Researcher: The target is a hydroxyisourate hydrolase from Pseudomonadota: MPGISVHVVDVSRGLPARGMRVEVTRIEPDGTRRRVGGGEIGDGGLLDDGALGRGDGVIAGLYEVELAVGDWFRAQGVDVGQPAFQESIVYRFGHAVPAEHVHLPIKLSPWGVSVWRGH

The starting minibinder is: SDDDEEDEELYERYWDAMERALRRLGRIAERIRRRYRNGEISPEELRRARQAVVLGMIIVDIIFAYLVSRLSR

The predicted pose of the binder on its target:
């Protein structure tokens, strides 16, 4: 089943990263960037983009997930400075088999991030 | 085809189940924060409860990823 889904959790406070802005882009072989999805993280920590989750616009290629971490922590009342150590996080991954679903759990704090492919 | 339609229905079921589980865990996390702010639980209890919520979310992520991987095969 094709698609890309993203789950973001603030592990420093044990909370879903509700409201964090996320963009998903494809990097074409010539370096051209093409937005394929994005939006805000929802109540449970899932990126609110059902079309992307079902695979609309997903073909084989290189992708980036960009998370607006600094803005989010400041909006949460956490003093992370300006710019924050992790003002934004960009995770680039390859997706060679578009028929396979990619689920990306992302765990983060003001000072660190862990991304892994759920399967 | 019928196989494609069945896989899409299963995907939506797995997605809905994951979303419900994660939303429930998020509500638990908010309750824990409120209780700590109100002095109802200790810093140690807060730490343990946060760890449990994060673990629960990791488990849900693993289960969902596994289930959808079966639909690709």
């Amino acid at each position: 089943m094709p698609g890309i889904s993203v789950h973001v959790v603030d592990v420093s406070r044990g909370l879903p990263a509700r409201g964090m802005r996320v963009e998903v882009t494809r990097i074409e072989p010539d370096g051209t960037r093409r937005r394929v999805g994005g939006g805000e993280i929802g109540d449970g920590g899932l990126l609110d983009d059902g079309a992307l989750g079902r695979g609309d616009g997903v073909i084989a290629g290189l992708y980036e997930v960009e998370l607006a971490v600094g803005d989010w922590f400041r909006a949460q009342g956490v003093d992370v400075g300006q710019p924050a150590f992790q003002e934004s996080i960009v995770y680039r991954f390859g997706h060679a088999v578009p028929a396979e679903h990619v689920h990306l759990p992302i765990k983060l704090s003001p000072w660190g991030v862990s991304v892994w492919r759920g399967h | 085809s019928d196989d494609d339609e069945e896989d899409e229905e299963l995907y939506e079921r797995y997605w809905d189940a994951m979303e419900r589980a994660l939303r429930r865990l998020g509500r638990i996390a908010e309750r824990i924060r409120r209780r700590y702010r109100n002095g109802e639980i200790s810093p140690e209890e807060l730490r343990r409860a946060r760890q449990a919520v994060v673990l629960g979310m990791i488990i849900v992520d693993i289960i969902f990823a596994y289930l959808v991987s079966r639909l690709s095969r």

How does it sit?

Modeller: Two helices lie across the target's strands and neighbouring loops. In the first, binder W15, M18 and L22 gather around target L46. In the second, binder M57 covers target H7, V9 and P16, while binder D61 hydrogen-bonds to target H7 and H103. Every structure and outcome here is a prediction, untested by experiment.

Researcher: Each variant mutates the incumbent, the best binder so far. Take E19D+R23G+V54H+S69K. These positions touch target L46, D43 and G44 (faintly), V11 and H119, respectively. Is complex formation favoured?

Modeller: It is predicted to be disfavoured. Binder H54 leaves target V11 for K107, and binder R50 loses target G14. Giving up a nonpolar contact may contribute.

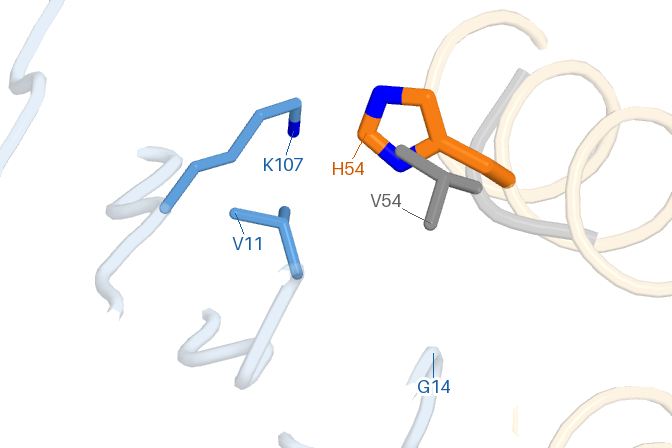
V54H near target V11, G14 and K107, with the old side chain gray, the new orange and target residues blue. Throughout, dashed lines are the polar contacts of just the one model drawn; the discussion ignores those that don't recur across predictions.

Researcher: In D61Q+I62Y, D61 bonds to the two target histidines and I62 grazes target W116. What is expected?

Modeller: Binding is likely much impaired. Binder Q61 keeps both hydrogen bonds, but Y62 finds no steady partner. The lost negative charge or the added bulk could be responsible.

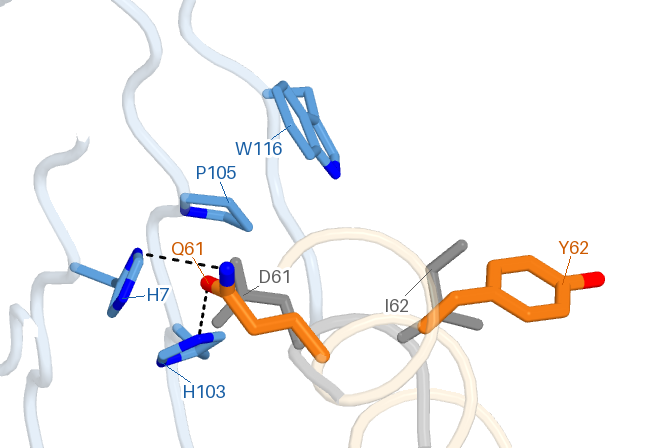
D61Q+I62Y with target H7, H103, P105 and W116.

Researcher: Does E8D+M18D+E19A+L22F damage binding? E8 touches target M1; the others share target L46, with M18 also reaching H103 and L22 reaching H7 and G44.

Modeller: It does, severely, in the prediction, and no reliable pose emerges. Binder D18 would put a charge against a leucine, a plausible cost.

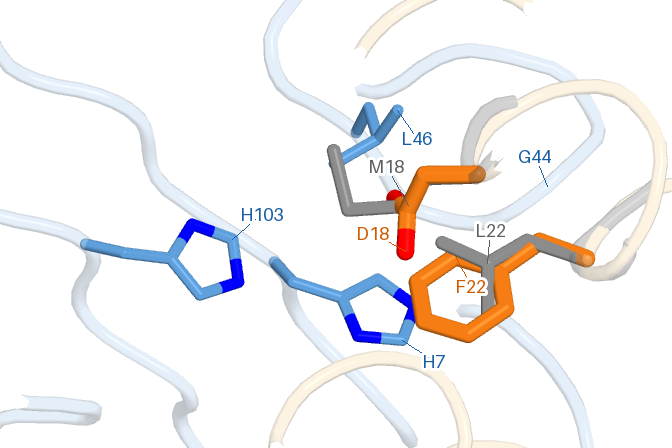
L22F and M18D, overlaid on the earlier pose, with target H7, G44, L46 and H103.

Researcher: Would L22Y+G26M leave binding unaffected? Beside L22's patch, G26 skims target P16.

Modeller: No, predicted binding drops sharply, with no dependable placement. Two enlargements a helical turn apart may crowd the interface.

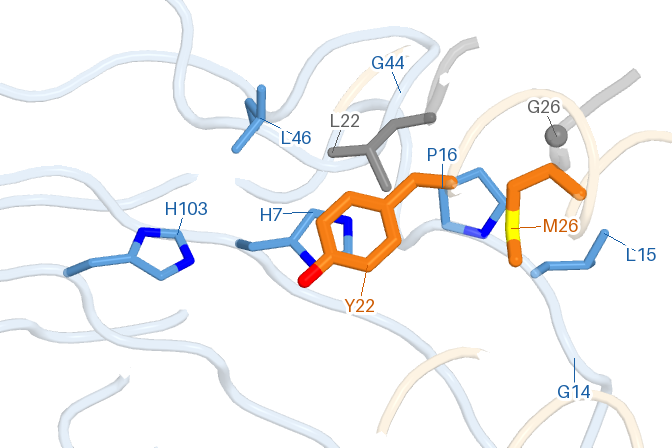
L22Y+G26M with target H7, P16, G44 and L46.

Researcher: What's the likely effect of E8D+L22S+R33E+F64Y? E8 and L22 sit as before, R33 lies on target L15 near positive R13, and F64 on target H103.

Modeller: Likely a large loss. Binder Y64 gains a hydrogen bond to target H101, but D8 lets go and S22 retains only target G44. Lost nonpolar packing may outweigh the new bond.

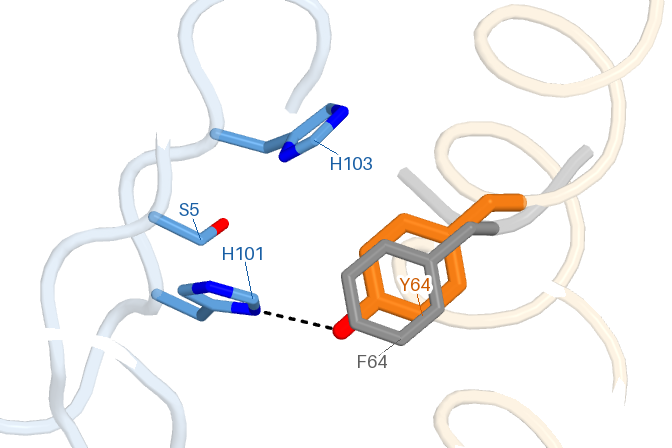
F64Y with target S5, H101 and H103.

Researcher: Does G26A+R33W+M57F+S72G make it stickier? The first three sit as described, and S72 bonds to the backbone of target M1 and A99.

Modeller: Yes, stickier in the model, so this becomes the incumbent. Binder A26 rests on target P16, F57 keeps methionine's partners, and G72 detaches. Binder W33 packs against target R13 and L15, plausibly replacing repulsion with useful contact. Binder D61 also gains a salt bridge to target K107.

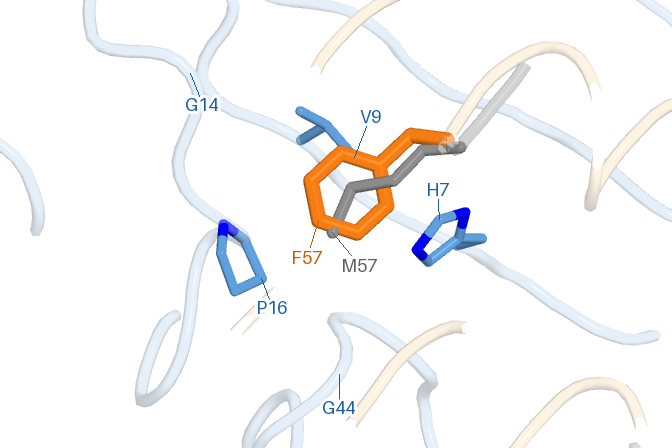
M57F with target H7, V9 and P16.

Researcher: Is the complex favoured by E12N+F57A? E12 brushes target R54, and F57 covers target H7, V9 and P16.

Modeller: Neither favoured nor disfavoured, by prediction, so the incumbent stays. Binder N12 remains marginal and A57 hardly reaches the target. The ring seems dispensable, which its contacts wouldn't suggest.

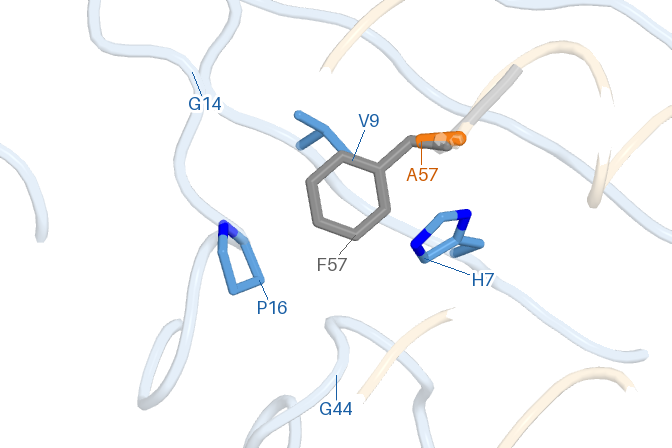
F57A with target H7, V9 and P16.

Researcher: What is expected of E12D+E19Q+V54A+R73M? The first three meet target R54, L46 and V11, and R73 pairs with target E100.

Modeller: Likely much weaker binding, without a credible pose. Removing a salt bridge and trimming the valine could both matter.

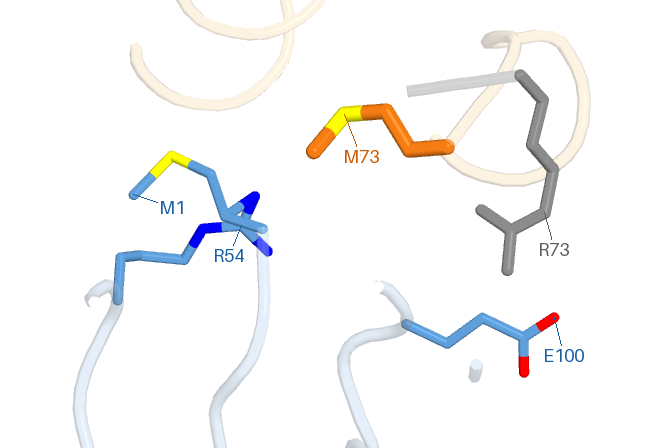
R73M with target M1, R54 and E100.

Researcher: Does D2W+L22F+A29G+I58T damage binding? D2 has no stable partner, L22 holds its patch, A29 grazes target G14 and L15, and I58 grazes target K107.

Modeller: It doesn't; predicted binding improves, giving a new incumbent. Binder W2 reaches target M1, P2 and H101, T58 meets target W116, and F22 keeps leucine's partners. Broader packing may help. L22F also appeared in an earlier loss, so its companions evidently matter.

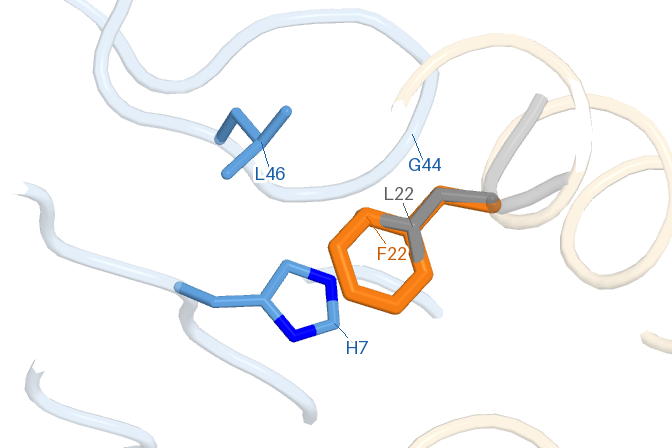
L22F with target H7, G44 and L46.

Researcher: Would L46F+I62E leave binding unaffected? Neither binder residue has a lasting contact now.

Modeller: No, it is expected to rise, and both mutations carry forward. Binder F46 lies against target R13, while E62 hydrogen-bonds to target W116 and touches G118. Aromatic rings suit arginine's flat face, and carboxylates accept hydrogen bonds well, so either could help.

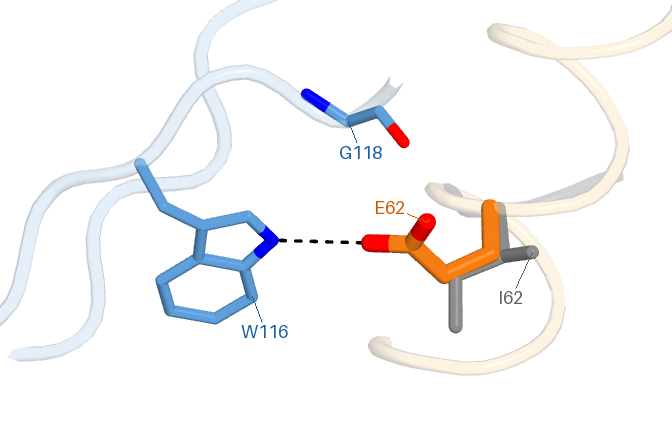
I62E with target W116 and G118.

Researcher: What's the likely effect of E8Q+V68S? E8 touches target M1, and V68 target H101.

Modeller: Likely no real change, and the incumbent stands. Both contacts persist, suggesting these positions tolerate neutral polar side chains.

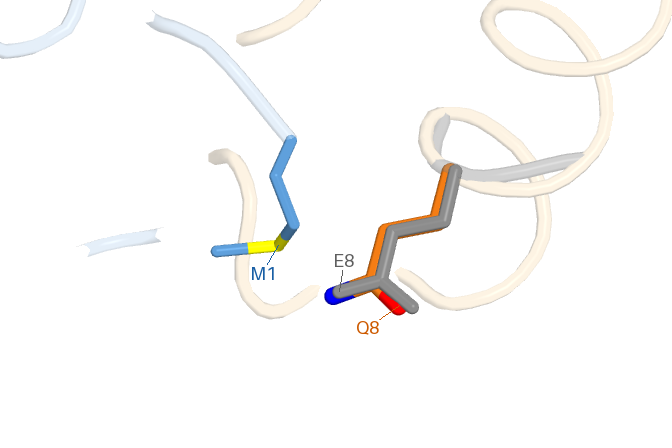
E8Q with target M1.

Researcher: Is D7N+F22N+G29R+E62I stickier? D7 is free, F22 covers its patch, G29 skims target G14 and L15, and E62 bonds to target W116.

Modeller: No, far less sticky in the model, with no trustworthy pose. Binder N22 would offer less nonpolar surface, and R29 may not fit.

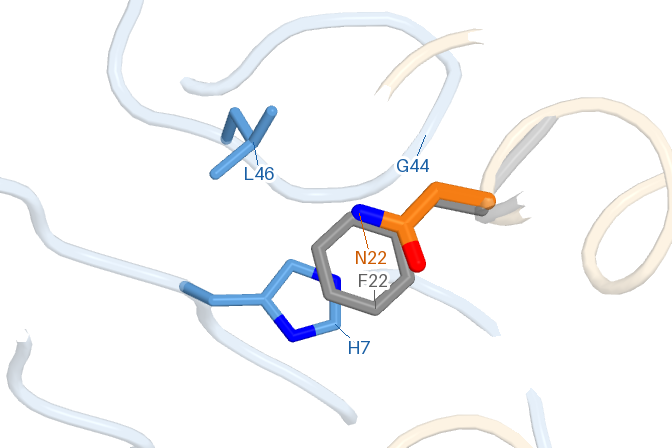
F22N, overlaid on the earlier pose, with target H7, G44 and L46.

Researcher: Does A26R+R50D+V54L+R73I favour the complex? A26 touches target P16, R50 bonds to the backbone of target V11 and S12, V54 meets target V11 and K107, and R73 is now free.

Modeller: It is predicted to disfavour it strongly. Binder D50 bonds to target G14 instead, R26 approaches positive target R18, and binder F46 loses target R13. Repulsion and a loosened hold on that loop probably outweigh new contacts from binder L54 and I73.

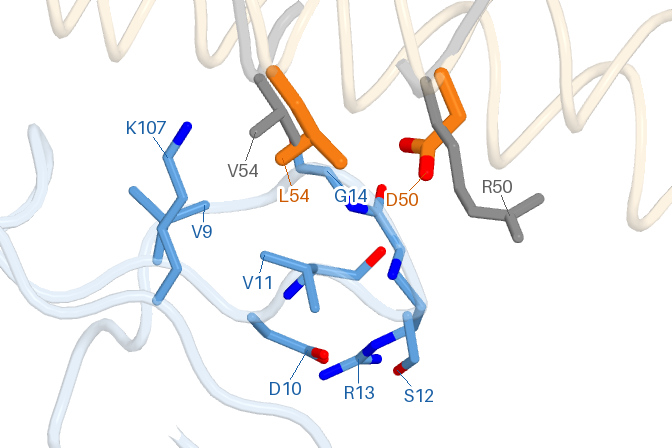
V54L and R50D with target V11, S12, R13, G14 and K107.

Researcher: What is expected of W15I+F22Y+E62K+V68T? W15 covers target S5 and L46; the others sit as before.

Modeller: Likely impaired binding. Binder Y22 adds a hydrogen bond to target H103, but I15 and K62 lose their predecessors' partners, and D61 loses its bond to target H7. Those losses probably dominate.

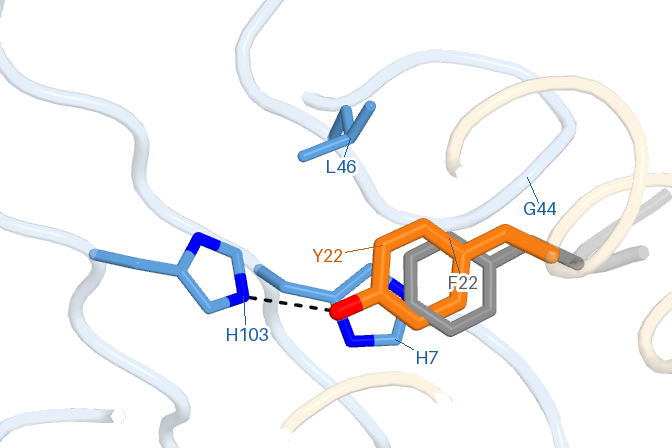
F22Y with target H7, G44, L46 and H103.

Researcher: Does G29I+E30Y+R50Y+D61Y damage binding? G29 and E30 sit by target L15, R50 holds the loop, and D61 engages target H7, H103 and K107.

Modeller: Predicted binding suffers badly, and the pose is uncertain. All four add bulky, greasy or aromatic groups, and two replace polar anchors, so several causes are plausible.

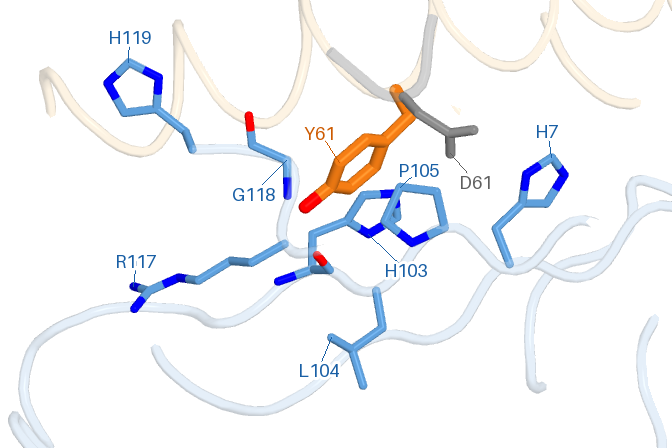
D61Y, overlaid on the earlier pose, with target H7, H103 and P105.

Researcher: Would F22L+W33R+F57Y+E62I leave binding unaffected? W33 covers target R13 and L15, F57 covers H7 and V9, and the others sit as before.

Modeller: No, it is expected to drop. Binder L22 keeps its partners and Y57 bonds to target G14, but R33 brings positive charge back beside target R13, and I62 cannot hydrogen-bond to target W116. These last two seem likelier causes.

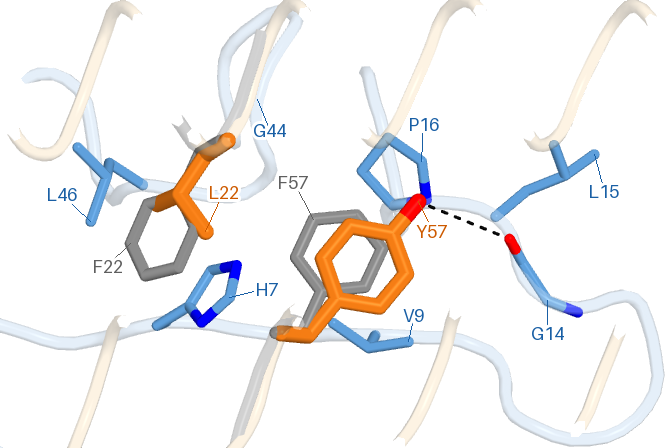
F57Y and F22L with target H7, V9, G14, G44 and L46.

Researcher: What's the likely effect of Y11S+A26Y+R50H+F57Q? Y11 rests on target M1 and H101; the rest meet target P16, the V11 loop, and H7 and V9.

Modeller: Likely a large loss, with no convincing pose. Binder Y26 may be too big, and H50 too short to reach arginine's partners.

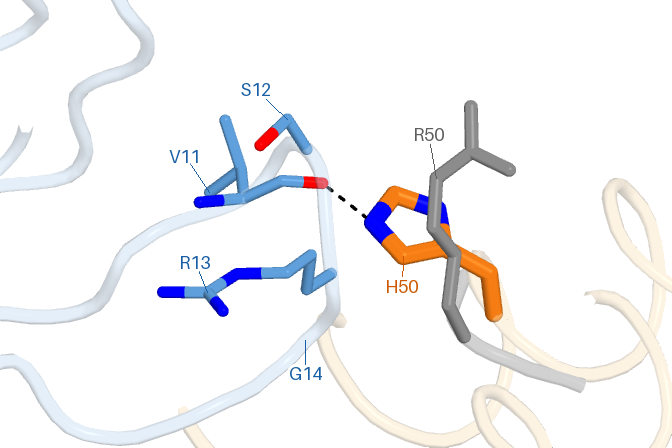
R50H with target V11, S12, R13 and G14.

Researcher: Is D7N+Y11H+G29L+F57W stickier? D7 is free, and the others meet target M1 and H101, G14 and L15, and H7 and V9.

Modeller: No, much less sticky by prediction. Binder H11 gains hydrogen bonds and L29 and W57 pack more widely, while binder W15 slips off target L46. The extra bulk may shift the helices, though the contacts don't explain so large a drop.

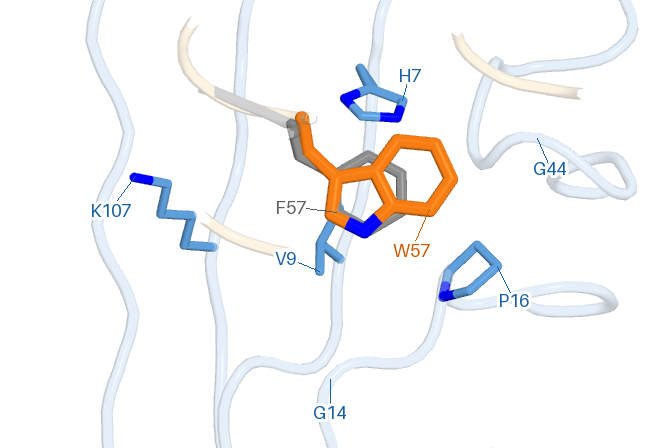
F57W with target H7, V9, P16 and G44.

Researcher: Does F22Q+R23E+T58D+E62I favour the complex? F22 covers its patch, R23 now pairs with target D43, and T58 and E62 meet target W116.

Modeller: It is predicted to disfavour it. Binder D58 pairs with target K107, but Q22 loses target L46, I62 loses the hydrogen bond, and E23 faces target D43 with a like charge. Together these probably outweigh the gain.

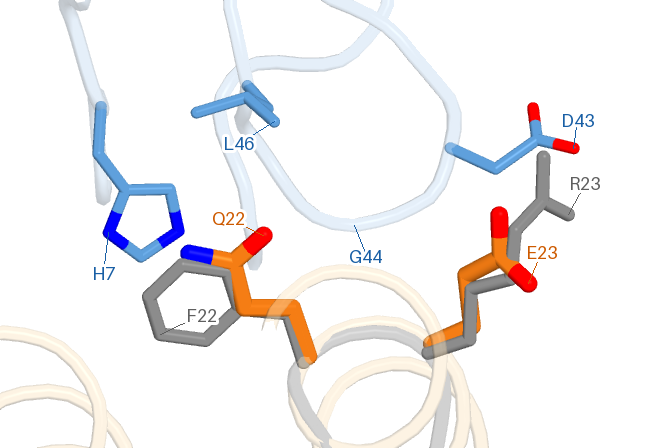
F22Q and R23E with target H7, D43, G44 and L46.

Researcher: Which design is best overall?

Modeller: The one combining G26A+R33W+M57F+S72G, D2W+L22F+A29G+I58T and L46F+I62E: SWDDEEDEELYERYWDAMERAFRRLARIGERIWRRYRNGEISPEEFRRARQAVVLGFTIVDEIFAYLVSRLGR

It is predicted to bind far better than the start, with a confident interface, though W2's contacts don't persist there.

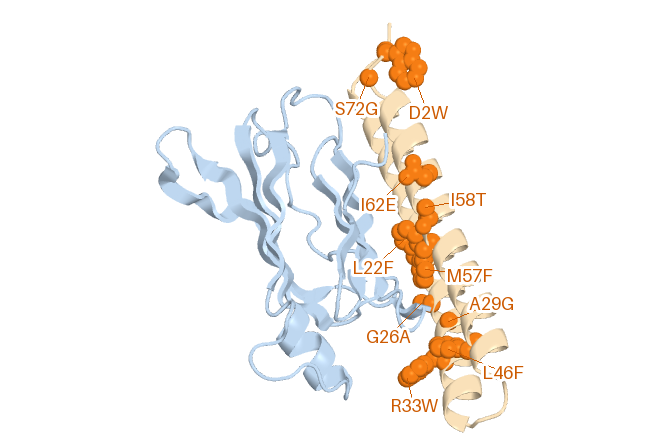
The final complex, with the target pale blue, the binder pale orange and changed side chains as orange spheres.

Researcher: What does this target want from a binder?

Modeller: Mutations came in groups, so individual roles are inferred. The predictions favour nonpolar binder residues at 15, 18 and 22 around target L46, and aromatics at 33 and 46 against target R13. They favour binder R23 opposite target D43, R50 on the V11 loop backbone, V54 against V11, D61 among H7, H103 and K107, and E62 beside W116. Binder positions 8 and 68 look tolerant, and 57 accepts phenylalanine or alanine. Keep 26 and 29 small, and avoid small or polar replacements at 22 and like charges facing target R13 or D43.